# Designing a minibinder against a MarR-type protein

The target is an HTH marR-type domain-containing protein from Micrococcales, a member of a family of helix-turn-helix DNA-binding proteins. Its binding site is mostly helical, with a hydrophobic patch bordered by charged side chains.

The target sequence, which may be one domain of the protein: MSEIQSAPPAAAIAEADVPWLSDDEQRAWRAYLRGSRALEVILDAELQAVGVSLAEYELLSMLSEAPCLTMRMSKLADQTVQSRSRVTHTATRLQRRGWVERHPAPDDGRGIQLHLTDDGLAAVRFAARVHATGVQEHLIRQMDPALFRSLGDAMDKVRTHLLGEQPANYNP

The starting design, an 84-residue helical minibinder: MRPYETLLPMFEAFLKALEKVAKKGIKPSKRQMERIEDILVETAESMIRKMPDGKEGNKIKKKIKKVIKKIKKLFKKIFGDDDD

The two are predicted to dock like this:
């Protein structure tokens, strides 16, 4: 009679082991999901009213804060938590508009840097005013300042758990 | 350089956004469109004040004024300004 000696399955899940959400947890989760999605939709729509998508604004904003208005494409993908192909697609649209340029990275030979042009800088500075007004109206002013700070703290915990200890550099 | 020439397409994008609202779609609210219009007008007025006098400057001023006038006219048509 042979003995079965194997490592336990890493995730042997019986129905009783599923960590289902409580009623209160489910309510909060659905509120977060629907609220954050509705916010993203309206902020994108408001930026698109001046010819910029939210995805485009995110890249332009990061470049506008970068040294020499320049950043590697790979670093942009990492810091926006986006795929390389998605960042490349957005960068191509921005380049067609004359707002960014692609340059070879000087120390990599194969790496690509994006540089924010003068036109792109003017565009993002204007779009930042539109975006800040939307964030203020649709999110910040909908709650007490202490609650908004708590929201930021909560999302920092989630980001740190998923991405590790990295500085949060992005501001709208 | 000429940041006003860089921003003119964004003014024209807003005019197109107003036309889409006129066609009844999911759009920013009247209140938010008003705020965006105010930002556009303030930016345009600042650019006109800072623009050098001369043939090229006056040409650009004229383009900006024309687009802003169209925006204001279309906004009033769509939202029906009862104060007028």

All structures and binding effects described here are computed, not measured. Mutations always refer to the binder, and each variant is made from, and compared with, the running best.

## The two helices facing the target

The first variant combines A13I and I39K. Ala13, in binder helix 1, rests against target Val50, while Ile39, in helix 2, lies across target Phe126, Arg129 and Val130. The pair comes out behind in the prediction, with no reliable placement on the target. A lysine beside hydrophobic residues and an arginine is plausibly unfavorable, though extra bulk at 13 could also contribute.

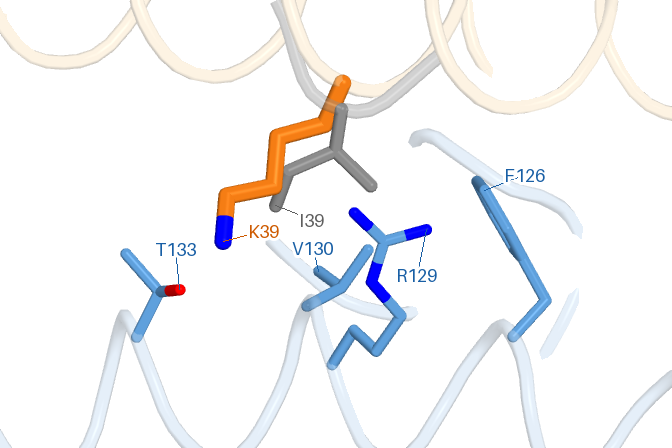
I39K laid onto the earlier pose, with the old side chain gray, the new one orange, and target Phe126, Arg129, Val130 and Thr133 blue. Dashes in these pictures mark polar contacts in a single prediction; the discussion ignores those that don't recur across predictions.

Next come M1N, A17I and T43Y. Binder Met1 has no steady partner, Ala17 touches target Ala49, and Thr43 contacts target Phe126 and hydrogen-bonds to target Arg129. Predicted binding is reduced, and the model cannot settle on a complex. The larger side chains at 17 and 43 may not fit.

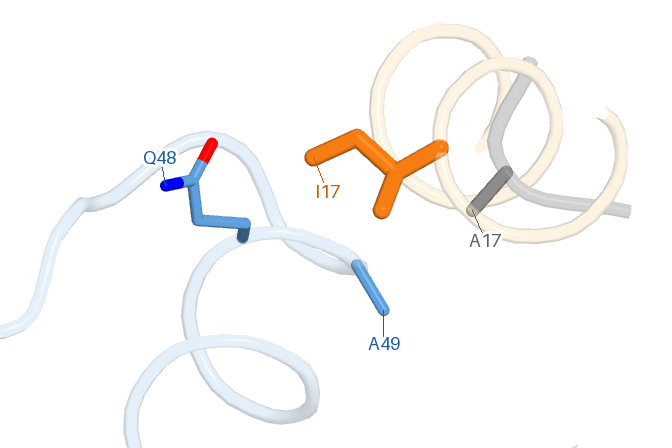
A17I laid onto the earlier pose, near target Gln48 and Ala49.

R35Q and L40V both alter helix 2. Binder Arg35 touches target Thr133 and forms a salt bridge with target Glu137, but sits near the target's like-charged Arg141; Leu40 meets target Phe126. The result is a predicted gain, and both mutations are carried forward. Gln35 keeps the Thr133 contact while shedding both the salt bridge and the repulsion, and Val40 still reaches Phe126. The smaller valine may fit better, but neither mutation can be credited alone.

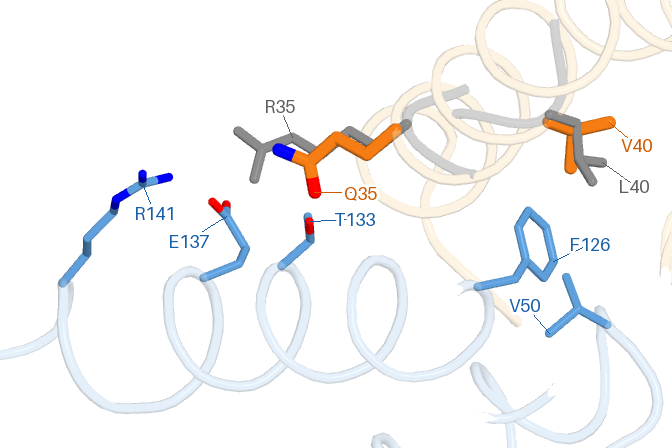
R35Q and L40V with target Val50, Phe126, Thr133, Glu137 and Arg141.

M10W and A13F put aromatic rings on helix 1, where Met10 lies among target Val50, Ala123 and Phe126, and Ala13 touches the same valine. This variant comes out far behind in the prediction and has no dependable bound structure. The rigid rings probably need more room than the patch offers.

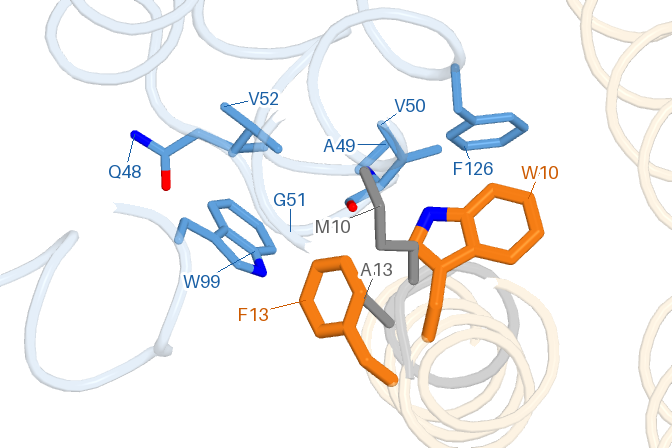
M10W and A13F overlaid on the earlier pose, with target residues including Ala49, Val50, Trp99 and Phe126.

E42M replaces the binder glutamate that forms a salt bridge with target Arg129. It is predicted to diminish binding greatly, and no trustworthy pose emerges. Methionine has similar reach but no charge, so this single mutation suggests that the charge pair matters.

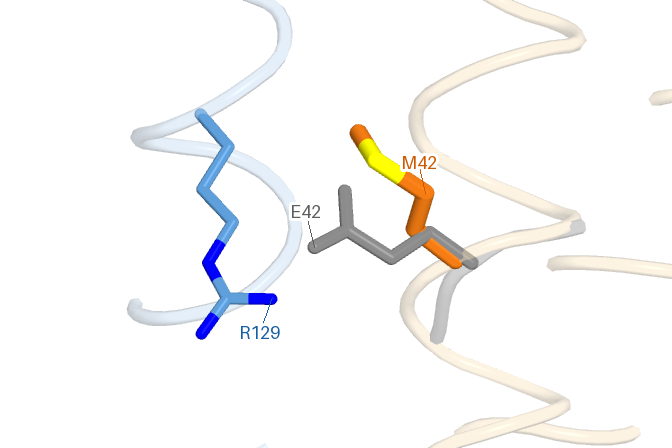
E42M beside target Arg129.

## Helix 1 and the N-terminus

M1L and L7V change binder Met1, which only grazes target Asp118, and Leu7, which leans on target Phe126. Together they are expected to reduce affinity. Leu1 has no steady contact, and Val7 touches target Ala122 as well as Phe126. Amid some new contacts elsewhere, binder Thr6, Ile36 and Ile39 lose their packing against target Trp99, Val130 and Phe126 respectively, which suggests a less favorable seating.

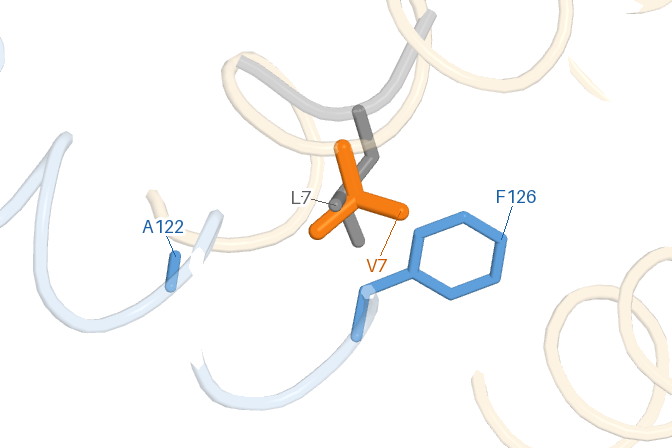
L7V with target Ala122 and Phe126.

M1L is then tried alone, again replacing the methionine that brushes target Asp118. Predicted binding is essentially unchanged, and the running best keeps Met1. Leu1 finds no lasting partner. By inference, the previous loss comes mainly from L7V, whose shorter side chain may shift the helix.

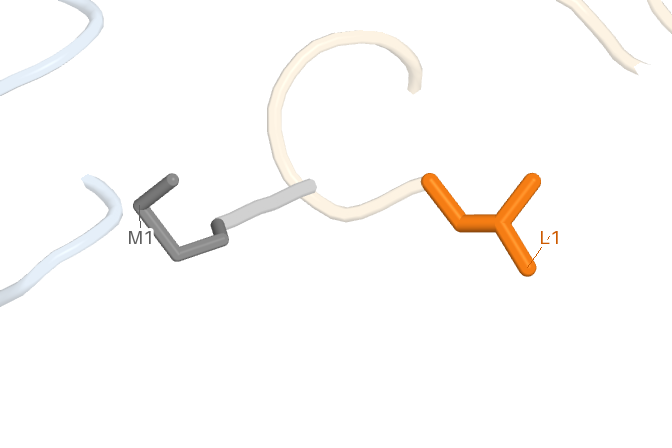
M1L, with the old binder laid onto the new pose and no target residue close enough to draw.

A17T changes the binder alanine resting on target Ala49. It is predicted to boost binding and joins the running best. Thr17 retains that packing and adds a hydrogen bond to the Ala49 backbone, while binder Met10 picks up target Trp99. A small side chain with a hydroxyl probably anchors the helix without crowding it; the isoleucine tried earlier offers no such bond.

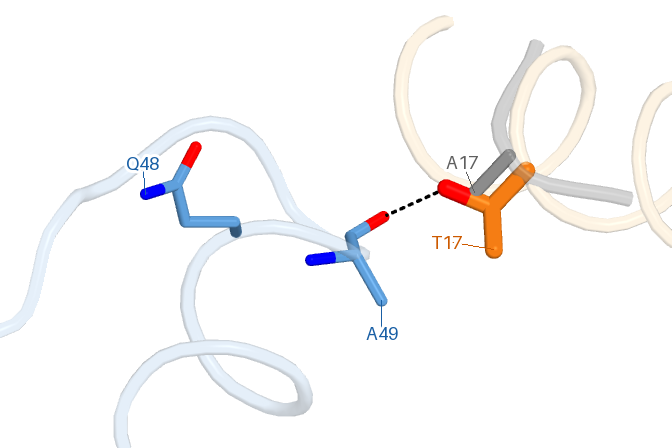
A17T beside target Gln48 and Ala49.

M10L, F14Y and V40L follow. Binder Met10 contacts target Trp99, Ala123 and Phe126; Phe14 touches target Ala49 and Val50, sharing a backbone hydrogen bond with the former; Val40 meets target Phe126. The predicted loss is large, and the binder's placement becomes uncertain. Branching at 10, a hydroxyl at 14 or added bulk at 40 could each disturb the hydrophobic fit.

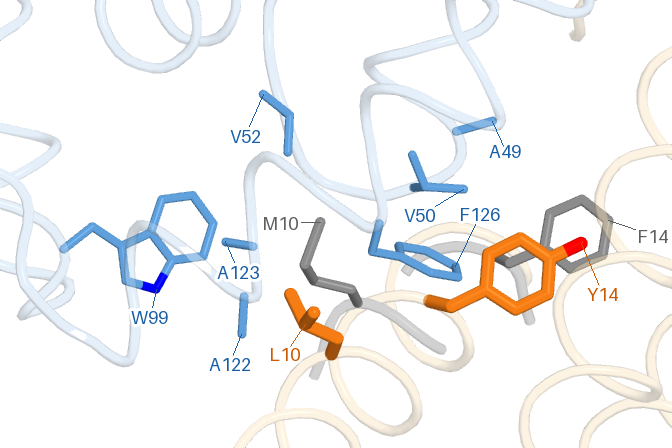
M10L and F14Y with target residues including Ala49, Val50, Trp99, Ala123 and Phe126.

R2S replaces a binder arginine in marginal contact with target Asp119. The variant comes out behind in the prediction. Ser2 is similarly peripheral, while binder Gln32 trades a hydrogen bond with target Thr133 for one with target His138. Weaker attraction to the aspartate is possible, but the contacts give no clear explanation.

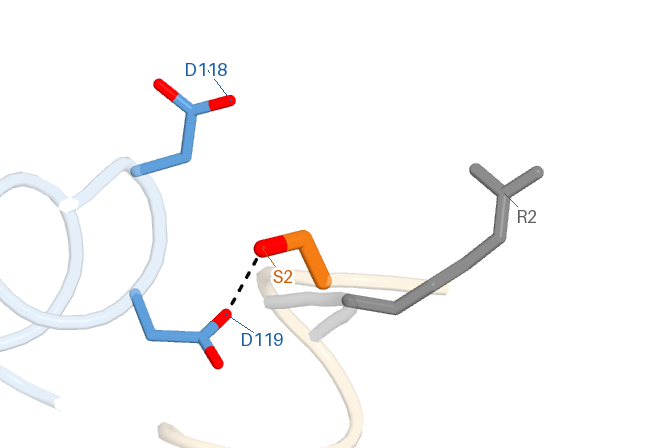
R2S near target Asp118 and Asp119.

## The polar rim, the hydrophobic patch and the connecting loop

Q32R and S46E add charges to helix 2. Binder Gln32 hydrogen-bonds to target Glu46 and Thr133, whereas binder Ser46 has no steady contact. Predicted binding is improved, and both are kept. Arg32 forms a salt bridge with target Glu46, hydrogen-bonds to the target's Thr133 and Val130 backbone, and lies against target Glu137 and His138. The binder's new Glu46 has no regular partner. A long cation suits this acidic rim and seems the likelier cause, although it is not tested alone.

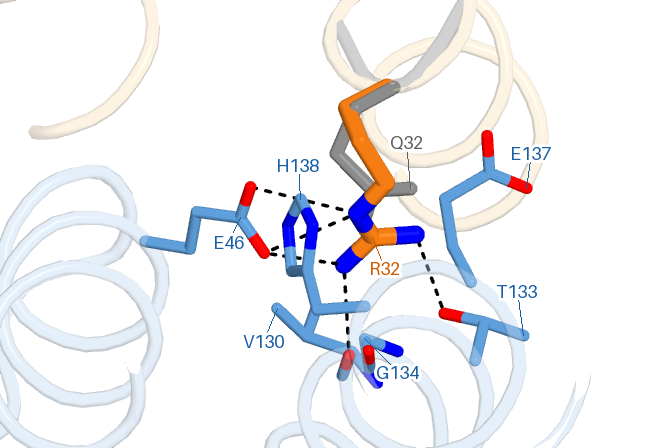
Q32R among target Glu46, Val130, Thr133, Glu137 and His138.

T6Y, I36N and I39Y span both helices. Binder Thr6 sits against target Trp99, Asp119 and Ala123, Ile36 against target Glu46 and Val130, and Ile39 against target Phe126, Arg129 and Val130. The combination is expected to reduce affinity sharply, and yields no convincing complex. The tyrosines may be too large, while asparagine removes hydrophobic surface.

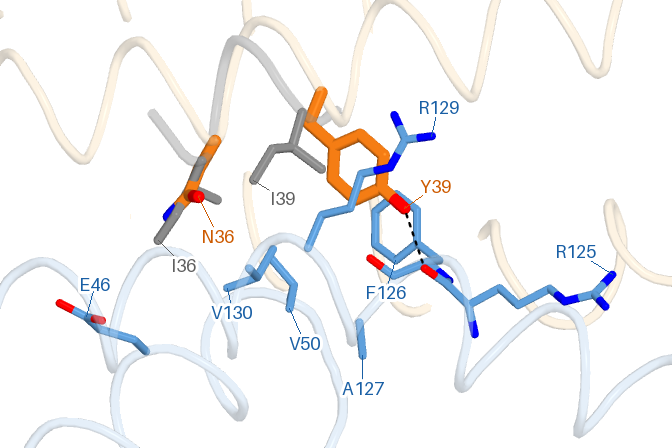
I39Y and I36N with target residues including Glu46, Phe126, Arg129 and Val130.

F14D and E42P replace binder Phe14, which touches target Val50 and bonds to the backbone of target Ala49, and Glu42, the partner of target Arg129. A large predicted loss follows, without a reliable pose. Aspartate brings charge to a hydrophobic surface, and proline removes a salt bridge and tends to break helices, so either could be responsible.

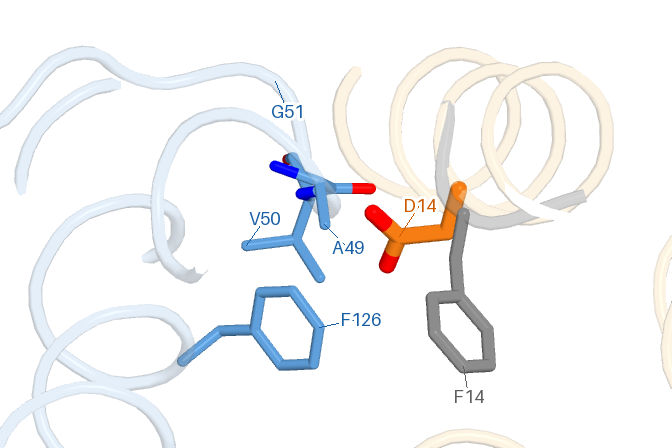
F14D laid onto the earlier pose, with target Ala49, Val50, Gly51 and Phe126.

I26L alters a residue in the binder's connecting loop that has no steady target contact. Predicted binding is greatly reduced. Leu26 makes no steady contact either, and the only new feature is binder Glu5 approaching the like-charged target Asp119. The contacts hardly explain so large an effect; perhaps isoleucine helps hold the helices in position.

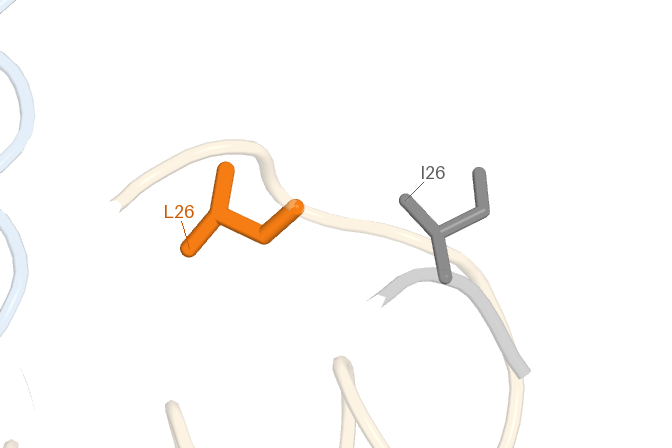
I26L, with the old binder overlaid on the new pose and no target residue near enough to show.

T6R, R31A and I36R come next. Binder Thr6 contacts target Trp99, Asp119 and Ala123; Arg31 pairs with target Glu137, close to target Arg141; Ile36 touches target Glu46 and Val130. The variant falls far behind in the prediction, with no well-defined binding mode. Despite the nearby acids, arginine may be too bulky at 6 and 36, and Ala31 cannot form a salt bridge.

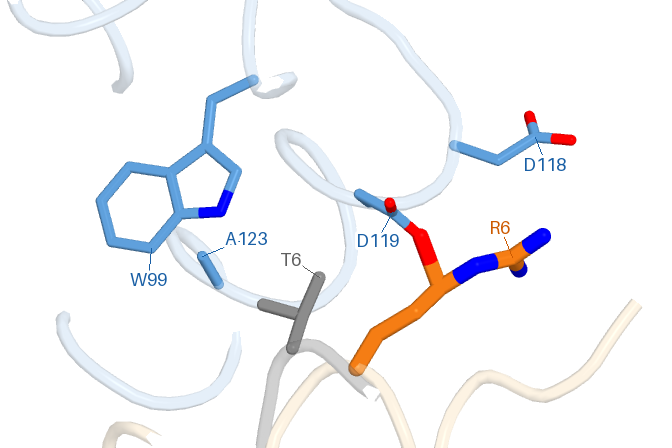
T6R with target Trp99, Asp118, Asp119 and Ala123.

R2L and F11T change binder Arg2, which skims target Asp119, and Phe11, which rests against target Phe126. They are predicted to diminish binding strongly. Neither new residue holds a target contact, and binder Phe14 loses target Val50, although Leu7 gains target Ala122. Lost aromatic packing is a plausible cause, but replacing Arg2 has already proved costly alone.

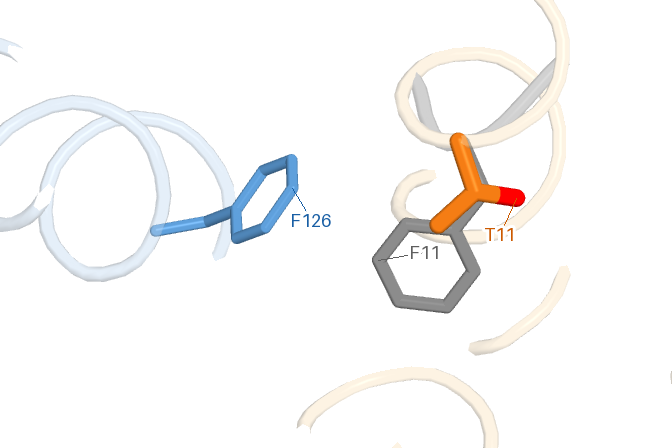
F11T beside target Phe126.

## The middle of helix 2

R2S, Q35R and K76R are tried together. Binder Arg2 lightly touches target Asp119, Gln35 only brushes target Thr133 and Glu137, and Lys76, in helix 3, has no steady partner. The set is expected to enhance affinity and becomes the running best. Arg35 forms salt bridges with target Glu46 and Glu137 and hydrogen bonds with target Thr133 and His138, while Ser2 and Arg76 add no contacts. Elsewhere, binder Glu46 now pairs with target Arg129, though a few contacts disappear, including binder Phe14 with target Val50.

Since R2S alone was a predicted loss, the Arg35 network is the most plausible explanation, though it is not isolated. This arginine left the design in an earlier predicted gain, so its value may depend on neighbors such as binder Arg32.

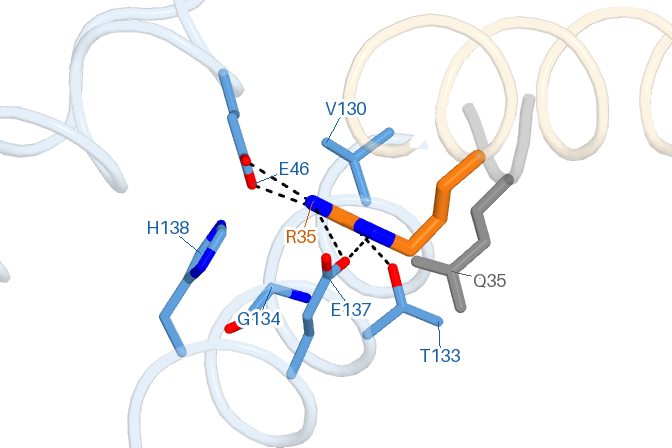
Q35R among target Glu46, Val130, Thr133, Glu137 and His138.

R35I and I39S replace that networked arginine and the binder isoleucine lying on target Arg129, Val130 and Thr133. The pair comes out behind in the prediction. Ile35 touches target Thr133 and Glu137 without any polar bonds, and Ser39 still reaches target Arg129 and Val130. Lost salt bridges and reduced hydrophobic coverage may both contribute.

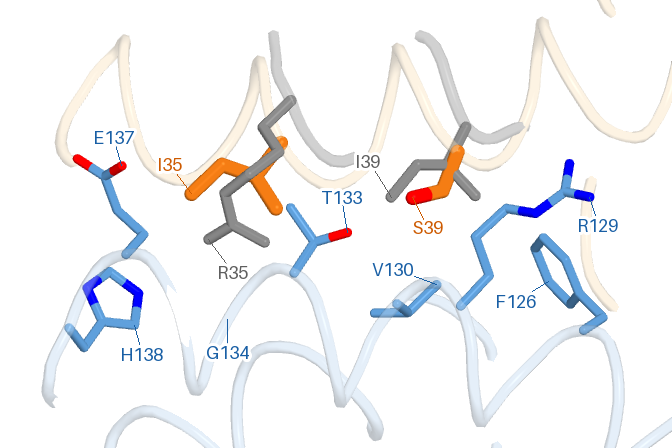
R35I and I39S with target residues including Arg129, Val130, Thr133, Glu137 and His138.

## The whole interface

The best design overall carries R2S, A17T, Q32R, L40V, S46E and K76R, with binder Arg35 restored. It comes out far ahead of the starting design in the prediction, and its interface is modelled with confidence.

Its sequence: MSPYETLLPMFEAFLKTLEKVAKKGIKPSKRRMERIEDIVVETAEEMIRKMPDGKEGNKIKKKIKKVIKKIKKLFRKIFGDDDD

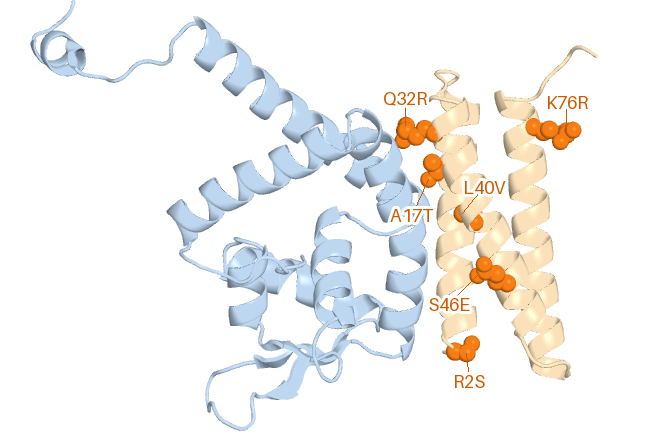
The final complex, with the target pale blue, the binder pale orange and the side chains that differ from the start as orange spheres.

The predictions favor a closely fitted hydrophobic center. Binder Leu7, Met10, Phe11, Val40 and Thr43 surround target Phe126, with Ile36 and Ile39 alongside. Near target Ala49 and Val50, they favor Phe14 flanked by a small Ala13 and a hydrogen-bonding Thr17, while a compact Thr6 suits target Trp99 and Asp119.

Around that center, they favor complementary charges: binder arginines at 31, 32 and 35 facing target Glu46 and Glu137, and binder glutamates at 42 and 46 near target Arg129. Glu42 appears worth keeping, although binder Glu46 holds that salt bridge in the final model.

The predictions disfavor variants that add bulk at binder positions 6, 10, 13 or 43, or put polar side chains at 11, 14, 36 or 39, though that evidence comes from combined mutations. They also argue against shortening Leu7 or swapping Ile26 for leucine, even though that loop residue makes no steady contact with the target.